# Mutating a minibinder against a Lokiarchaeota helix bundle

The target is a four helix bundle protein from Candidatus Lokiarchaeota archaeon.

Target sequence: MAWGGSLNKNGTKYYRIIRSVEKTIRCLEDLKPIFEEEEQKTLEKTIQIIVDYIDSLTESAARKEDKE

Starting binder: HEAAIALIQALFLYRRAKRRLEAAEAEAEEEGDDESLRRVRRKYRTLRRLKRNFRRYKRDLSDLAEDQAEDPSPEARATARMARVFDFIVDQLD

This is the structural model for those sequences.
């Protein structure tokens, strides 16, 4: 029973969000030199938390795939 | 909670970068420093990408939260919370 022949809608939406967050990380890294040293440390911590969030989204995407 | 705080911090970093690039642009224009102007403008392209990414993320989050509106799971509640946070963030981009 294949609906549309692609990932289900929720799985696809999770991966679009994951891609947007990954691009956000790359933009923040490109901007890092503009900031002072202390701000760069804050930026690095912020990026790490966002990476952990991507991992969480990836797990959610896996759970929402056609397992039912 | 942690992801929401981190993304709000990303908004603050975006605004701070914007202010610094505006100042750098004004300084380069005043000095007639074309090379510095080009460097600043390359970084403006990155800011525009970041702004676009925030808007795309907010749209996709809201869409996902709407799909999960009647789901009581912790994941669905976190998505809804994040969608509301990003409505605020996008309102603050301009």
């Amino acid at each position: 029973m294949a609906w549309g022949g692609s990932l289900n809608k929720n799985g696809t939406k999770y991966y679009r969000i994951i891609r947007s967050v990954e691009k956000t990380i790359r933009c923040l890294e490109d901007l890092k030199p503009i900031f002072e040293e202390e701000e760069q440390k804050t930026l690095e911590k912020t990026i790490q938390i966002i990476v952990d969030y991507i991992d969480s989204l990836t797990e959610s995407a896996a759970r929402k795939e056609d397992k039912e | 909670h942690e992801a929401a705080i981190a993304l709000i911090q990303a908004l603050f970093l975006y605004r701070r970068a914007k202010r610094r690039l505006e100042a750098a642009e004004a300084e380069a224009e005043e000095e007639g420093d074309d090379e510095s102007l080009r460097r600043v403008r390359r970084k403006y392209r990155t800011l525009r990408r970041l702004k676009r990414n925030f808007r795309r993320y907010k749209r996709d989050l809201s869409d996902l939260a709407e799909d999960q509106a009647e789901d009581p799971s912790p994941e669905a509640r976190a998505t809804a919370r994040m969608a509301r946070v990003f409505d605020f963030i996008v309102d603050q981009l301009d």

Every structure and binding effect here comes from computation, not from measurement.

## 1. A6G + A10V

We begin with A6G + A10V, and predicted affinity is maintained. On the binder's first helix, Gly6 only grazes the target's Ile49, where alanine sat snugly, while Val10 keeps alanine's contact with target Leu28. The starting design remains the incumbent.

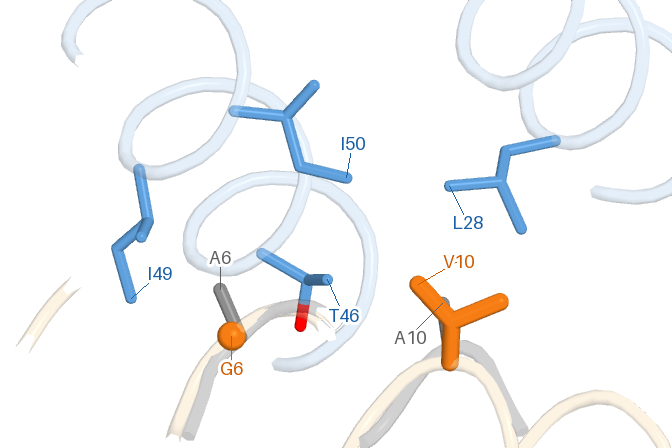
A10V and A6G near target Leu28, Thr46, Ile49 and Ile50, with old side chains gray, new ones orange and target residues blue. These views use one predicted model apiece and draw its polar contacts as dashes; only those that persist from model to model count as bonds in the text.

## 2. K43E + F54Y + R56M + D63E

With K43E + F54Y + R56M + D63E installed, we expect an inferior binder. On the second helix, Glu43 and Glu63 lose salt bridges to the target's Asp30 and Lys13. Tyr54 gains contact with target Thr24, and Met56 removes a positive charge near target Lys23. Placing an acid near Asp30 may hurt, but no mutation is isolated. We keep the incumbent.

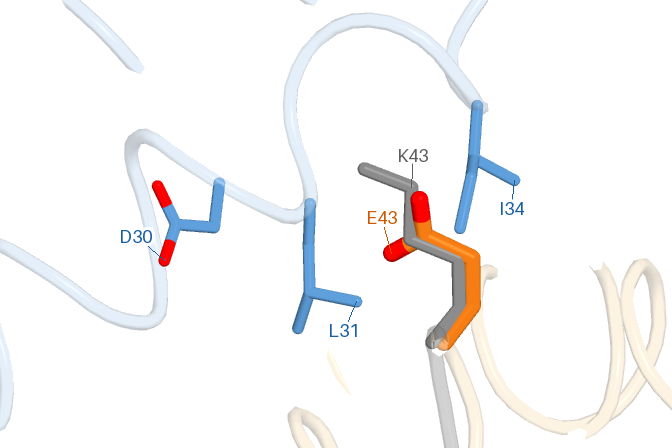
K43E beside target Asp30, Leu31 and Ile34.

## 3. D60L + D67E

The thing to know about D60L + D67E is that it weakens the modelled interaction. Leu60 touches the target's Arg16 as well as Ile17, and Glu67 preserves the salt bridge to target Lys13. The binder's Asp63 stops nestling against that lysine, but the contacts offer little other explanation. Neither mutation is kept.

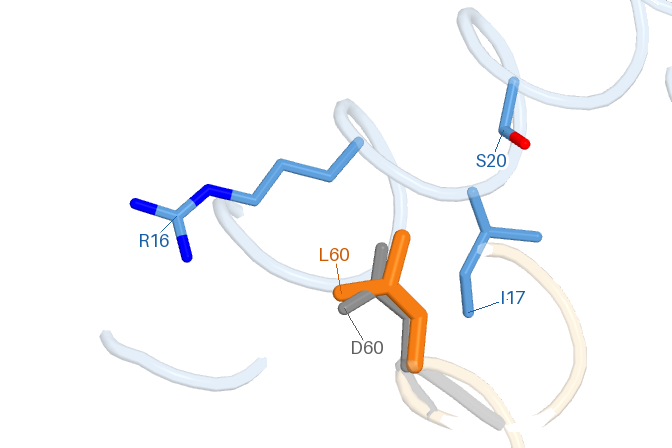
D60L beside target Arg16, Ile17 and Ser20.

## 4. E75D

E75D appears to improve predicted binding. On the third helix, glutamate formed a salt bridge with the target's Arg63. Aspartate keeps it and also settles against target Ser60, making a hydrogen bond. The shorter side chain probably puts the carboxylate where it can serve both partners. This variant becomes the incumbent.

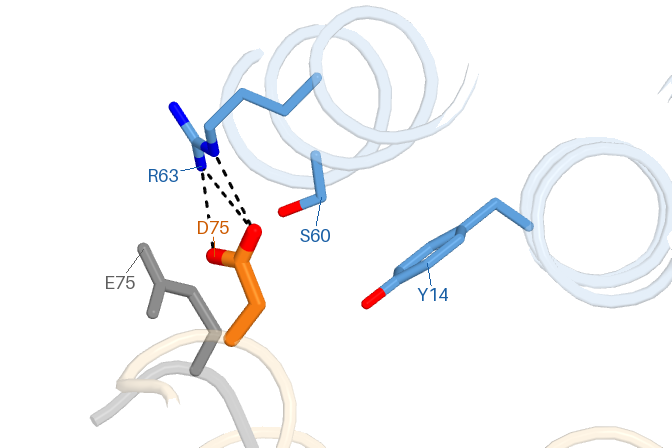
E75D with target Tyr14, Ser60 and Arg63.

## 5. D60I

Note that D60I is expected to weaken the complex greatly. Isoleucine reaches the target's Arg16 and Ile17, as leucine did, but the binder's Asn53 loses target Lys23, and its Asp75 fits less closely against target Ser60. Perhaps branching so near the backbone disturbs how the helix sits. We leave it behind.

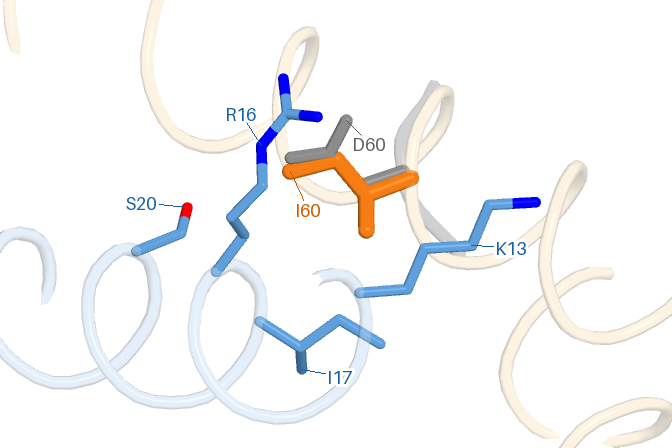
D60I among target Lys13, Arg16, Ile17 and Ser20.

## 6. L7F + K43F

The L7F + K43F variant should, by prediction, bind more tightly than the incumbent. Leu7 touched the target's Ile50, and Phe7 extends that contact to Val21 and Tyr53. Phe43 trades lysine's salt bridge and backbone hydrogen bond with target Asp30 for contact with Pro33 and Ile34. The binder's Thr46 also lets go of Asp30.

Covering more nonpolar surface seems to outweigh those losses, though we cannot divide the credit between the rings. Both are carried forward.

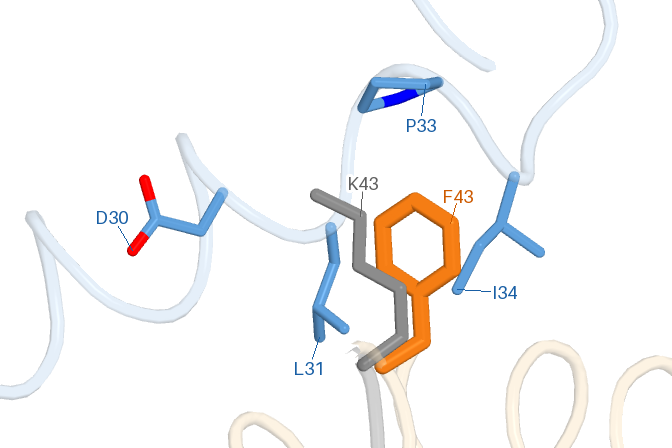
K43F near target Asp30, Leu31, Pro33 and Ile34.

## 7. E2A + D60L

Next is E2A + D60L, and computed affinity holds steady. Binder position 2 only brushes the target's Ile49 either way. Leu60 lies against target Arg16 and Ile17, which aspartate now hardly reaches. So leucine is tolerable here, but the closer fit brings no evident gain. The incumbent stays.

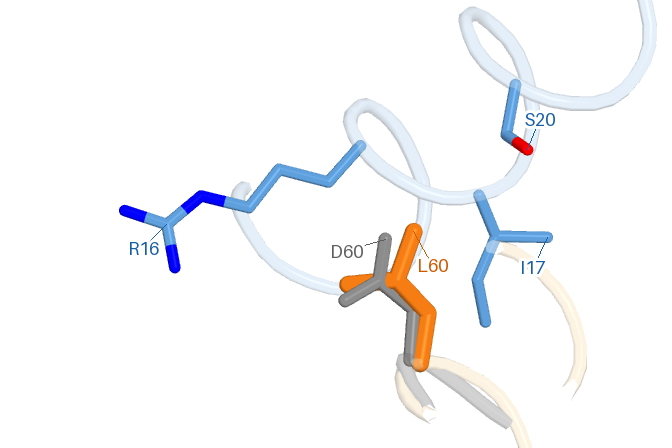
D60L with target Arg16, Ile17 and Ser20.

## 8. N53E + Y57I + D60L + E70H

With N53E + Y57I + D60L + E70H installed, the prediction is a superior binder. Glu53 stays against the target's Lys23 and adds a hydrogen bond to Ser20. Ile57 retains contact with target Ser20 and Val21, giving up tyrosine's contact with Ile17 and its hydrogen bond to target Tyr53. The binder's Leu60 and Leu61 now cover Ile17. Position 70, in a loop, has no lasting contact before or after.

The second helix may simply fit better as a whole. All four mutations enter the incumbent.

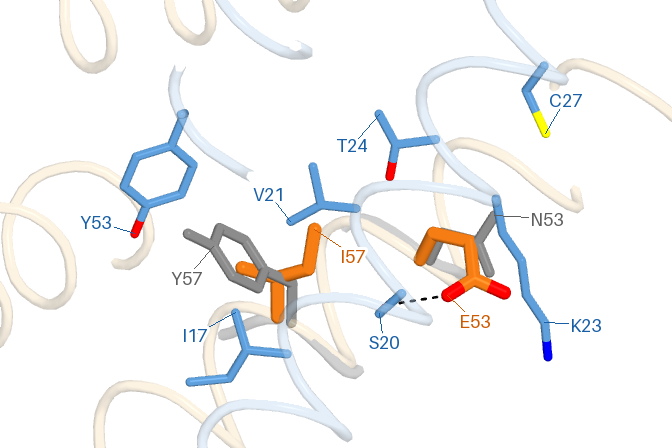
Y57I and N53E facing target Ile17, Ser20, Val21, Lys23 and Tyr53.

## 9. L47A + D67S

What matters about L47A + D67S is that it leaves the predicted interaction much as it was. Ala47 largely withdraws from the target's Leu31, and Ser67 gives up the salt bridge to target Lys13. The binder's Asp63 still pairs with that lysine, which may cushion the loss. We adopt neither.

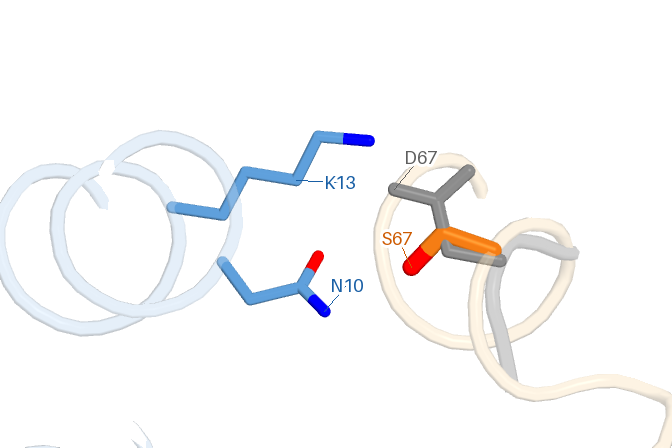
D67S near target Asn10 and Lys13.

## 10. R16Q

R16Q appears to have no real effect on modelled binding. The binder's arginine leaned on the target's Phe35 and formed a salt bridge with Glu39. Glutamine makes only a hydrogen bond to Glu39, so a neutral polar partner seems sufficient. The incumbent keeps arginine.

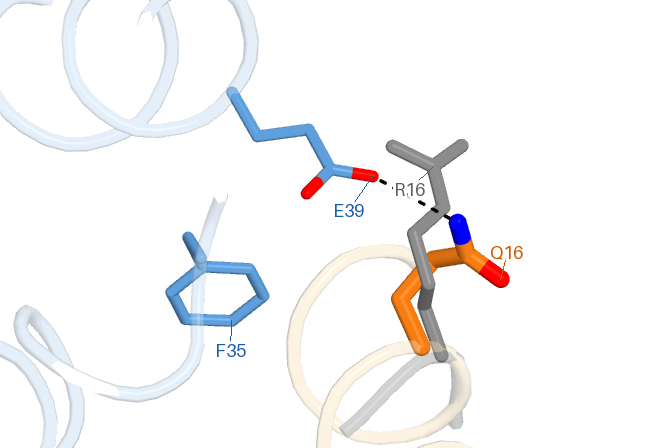
R16Q beside target Phe35 and Glu39.

## 11. L13K + L21K + E53I + Q68M

Note that L13K + L21K + E53I + Q68M is expected to weaken the complex severely. The variant has no reliable modelled arrangement, so we can discuss only the old contacts. The leucines covered the target's Ile34, Phe35 and Leu43, while Glu53 and Gln68 made hydrogen bonds to target Ser20 and Tyr14. Charged lysines on that greasy patch are plausible culprits, though unproven. We discard the set.

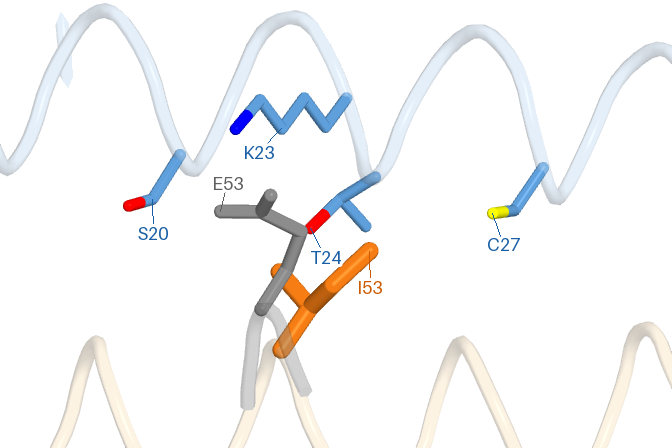
E53I with target Ser20, Lys23, Thr24 and Cys27.

## 12. A6L + Q9Y

The A6L + Q9Y variant should bind less tightly than the incumbent, according to the prediction. Leu6 still meets the target's Ile49, but Tyr9 loses glutamine's hydrogen bond to target Thr46. Nearby, the binder's Ala3, Phe7 and Ala10 lose target Tyr53, Val21 and Leu28, respectively. The added bulk may pry this end of the helix away. Neither mutation survives.

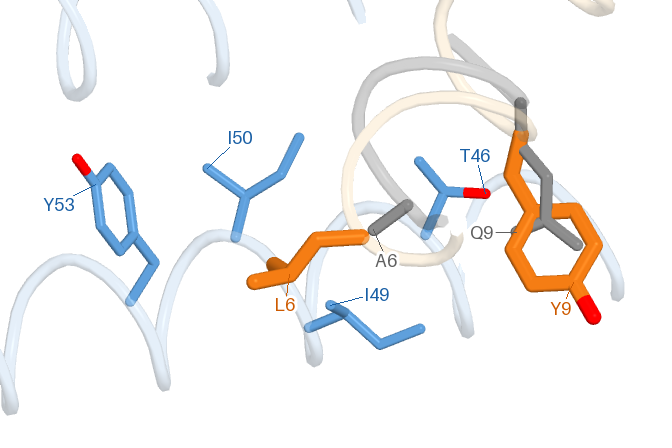
A6L and Q9Y facing target Thr46, Ile49, Ile50 and Tyr53.

## 13. E2P + A3S + R20Q + M82E

For E2P + A3S + R20Q + M82E, predicted affinity is maintained. Pro2 stays marginal, and Ser3 and Glu82 preserve contact with the target's Tyr53. Gln20 still touches target Ile34 but loses the salt bridge to Glu39, perhaps affordably because the binder's Arg16 still supplies one. The incumbent is unchanged.

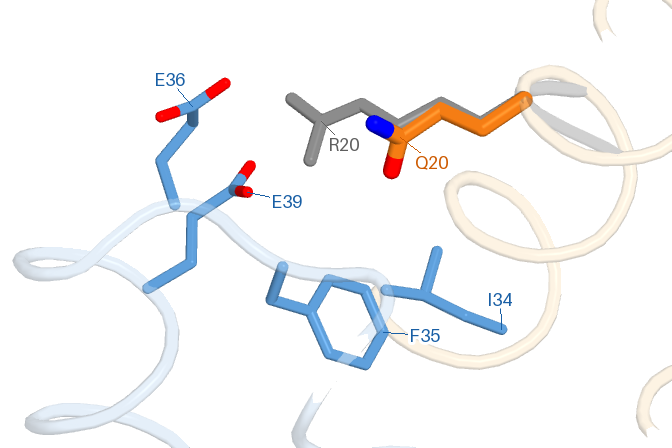
R20Q near target Ile34, Phe35, Glu36 and Glu39.

## 14. I57T

With I57T installed, we expect an equivalent binder. Isoleucine rested against the target's Ser20 and Val21, whereas threonine offers Ser20 a hydrogen bond. Where polar and nonpolar surfaces meet, either solution seems workable. We retain isoleucine.

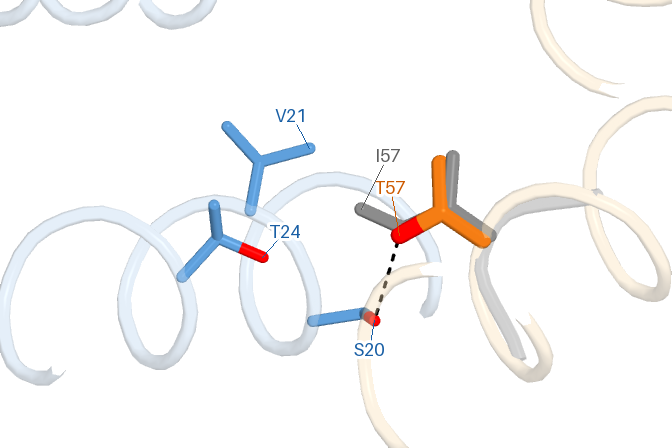
I57T beside target Ser20, Val21 and Thr24.

## 15. L13A + F43H

The point about L13A + F43H is that it leaves the computed interaction about the same. Ala13 scarcely reaches the target's Phe35 and Leu43, and His43 keeps target Ile34 while losing Leu31 and Pro33. The contacts don't explain why this costs so little. They do suggest that lost leucine contacts at position 13 cannot alone account for variant 11. The incumbent stands.

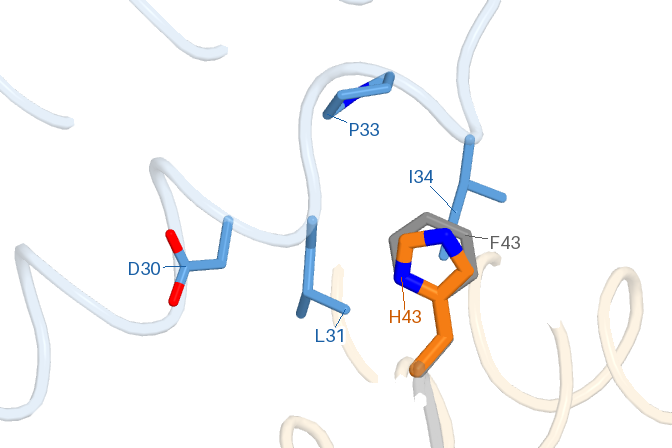
F43H with target Asp30, Leu31, Pro33 and Ile34.

## 16. R56A + L60Y

R56A + L60Y appears to make little difference to predicted binding. Ala56 removes a like charge near the target's Lys23, and Tyr60 covers target Arg16 and Ile17 as leucine did. Room for tyrosine suggests that isoleucine's trouble was shape more than size. Neither mutation is taken up.

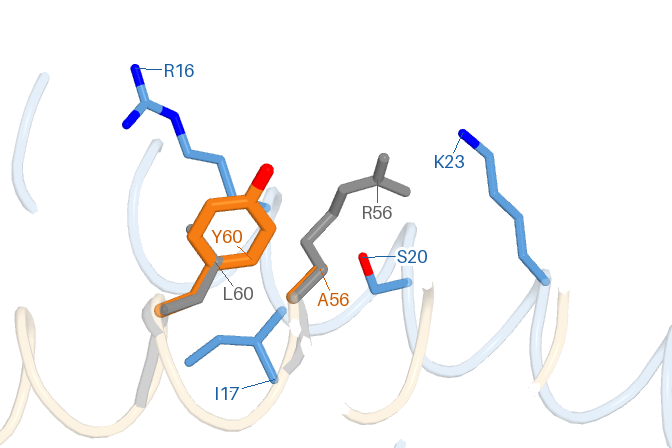
L60Y and R56A near target Arg16, Ile17, Ser20 and Lys23.

## 17. Q9T + R20S

Note that Q9T + R20S is expected to leave the complex about as stable. Thr9 replaces a hydrogen bond to the target's Thr46 with simple contact. Ser20 on the binder loses the salt bridge to target Glu39 and most contact with Ile34. Neither original side chain looks essential, but the incumbent keeps both.

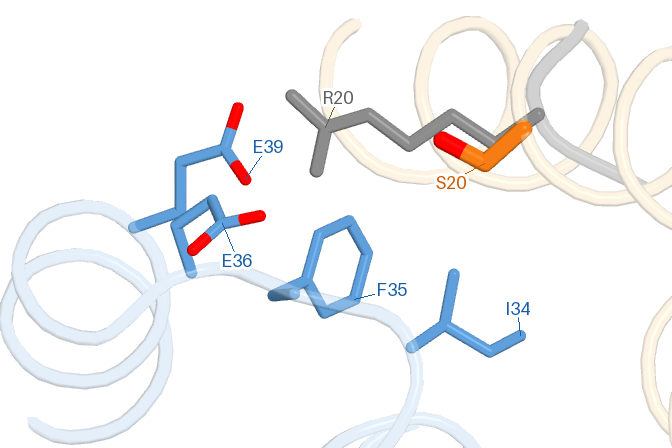
R20S beside target Ile34, Phe35, Glu36 and Glu39.

## 18. E53K + T79I

The E53K + T79I variant should, in the model, bind about as well as the incumbent. Lys53 loses the hydrogen bond to the target's Ser20 and brings a like charge near Lys23. However, the binder's Arg56 picks up that hydrogen bond, and Ile79 gains contact with target Tyr14. These effects may cancel, and the incumbent stays.

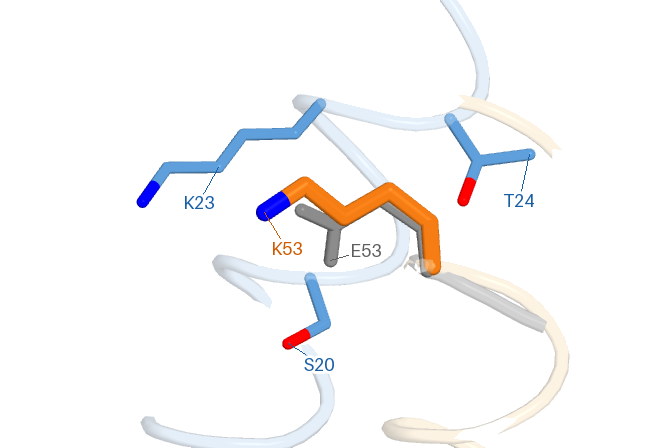
E53K with target Ser20, Lys23 and Thr24.

## What this target wants

Our best design is variant 8, carrying L7F + K43F + N53E + Y57I + D60L + E70H + E75D. It is predicted to bind far better than the starting design, with a confidently modelled interface.

Final binder: HEAAIAFIQALFLYRRAKRRLEAAEAEAEEEGDDESLRRVRRFYRTLRRLKREFRRIKRLLSDLAEDQAHDPSPDARATARMARVFDFIVDQLD

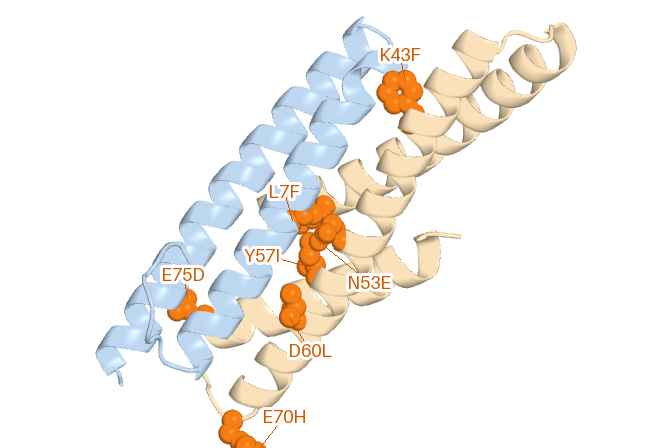
The final complex, with the target pale blue, the binder pale orange and side chains that differ from the start as orange spheres.

The predictions favor nonpolar coverage along the binder's first two helices. Phe7 meets the target's Val21, Ile50 and Tyr53, and Phe43 meets target Leu31, Pro33 and Ile34. These rings arrived together, and histidine also seems acceptable at 43. Binder Ile57, Leu60 and Leu61 cover the target around Ile17 and Val21, with threonine tolerated at 57 and tyrosine at 60.

The clearest single preference is aspartate at binder position 75, reaching the target's Ser60 and Arg63. Binder Glu53 suits target Ser20 and Lys23, though its charge seems negotiable. The salt bridges from binder positions 16, 20 and 67 each look dispensable.

The predictions argue most directly against isoleucine at binder position 60. Less certainly, because these mutations came in groups, they disfavor added bulk at 6 and 9, an acid at 43, and lysines at 13 and 21, facing the target's hydrophobic patch around Ile34 and Phe35.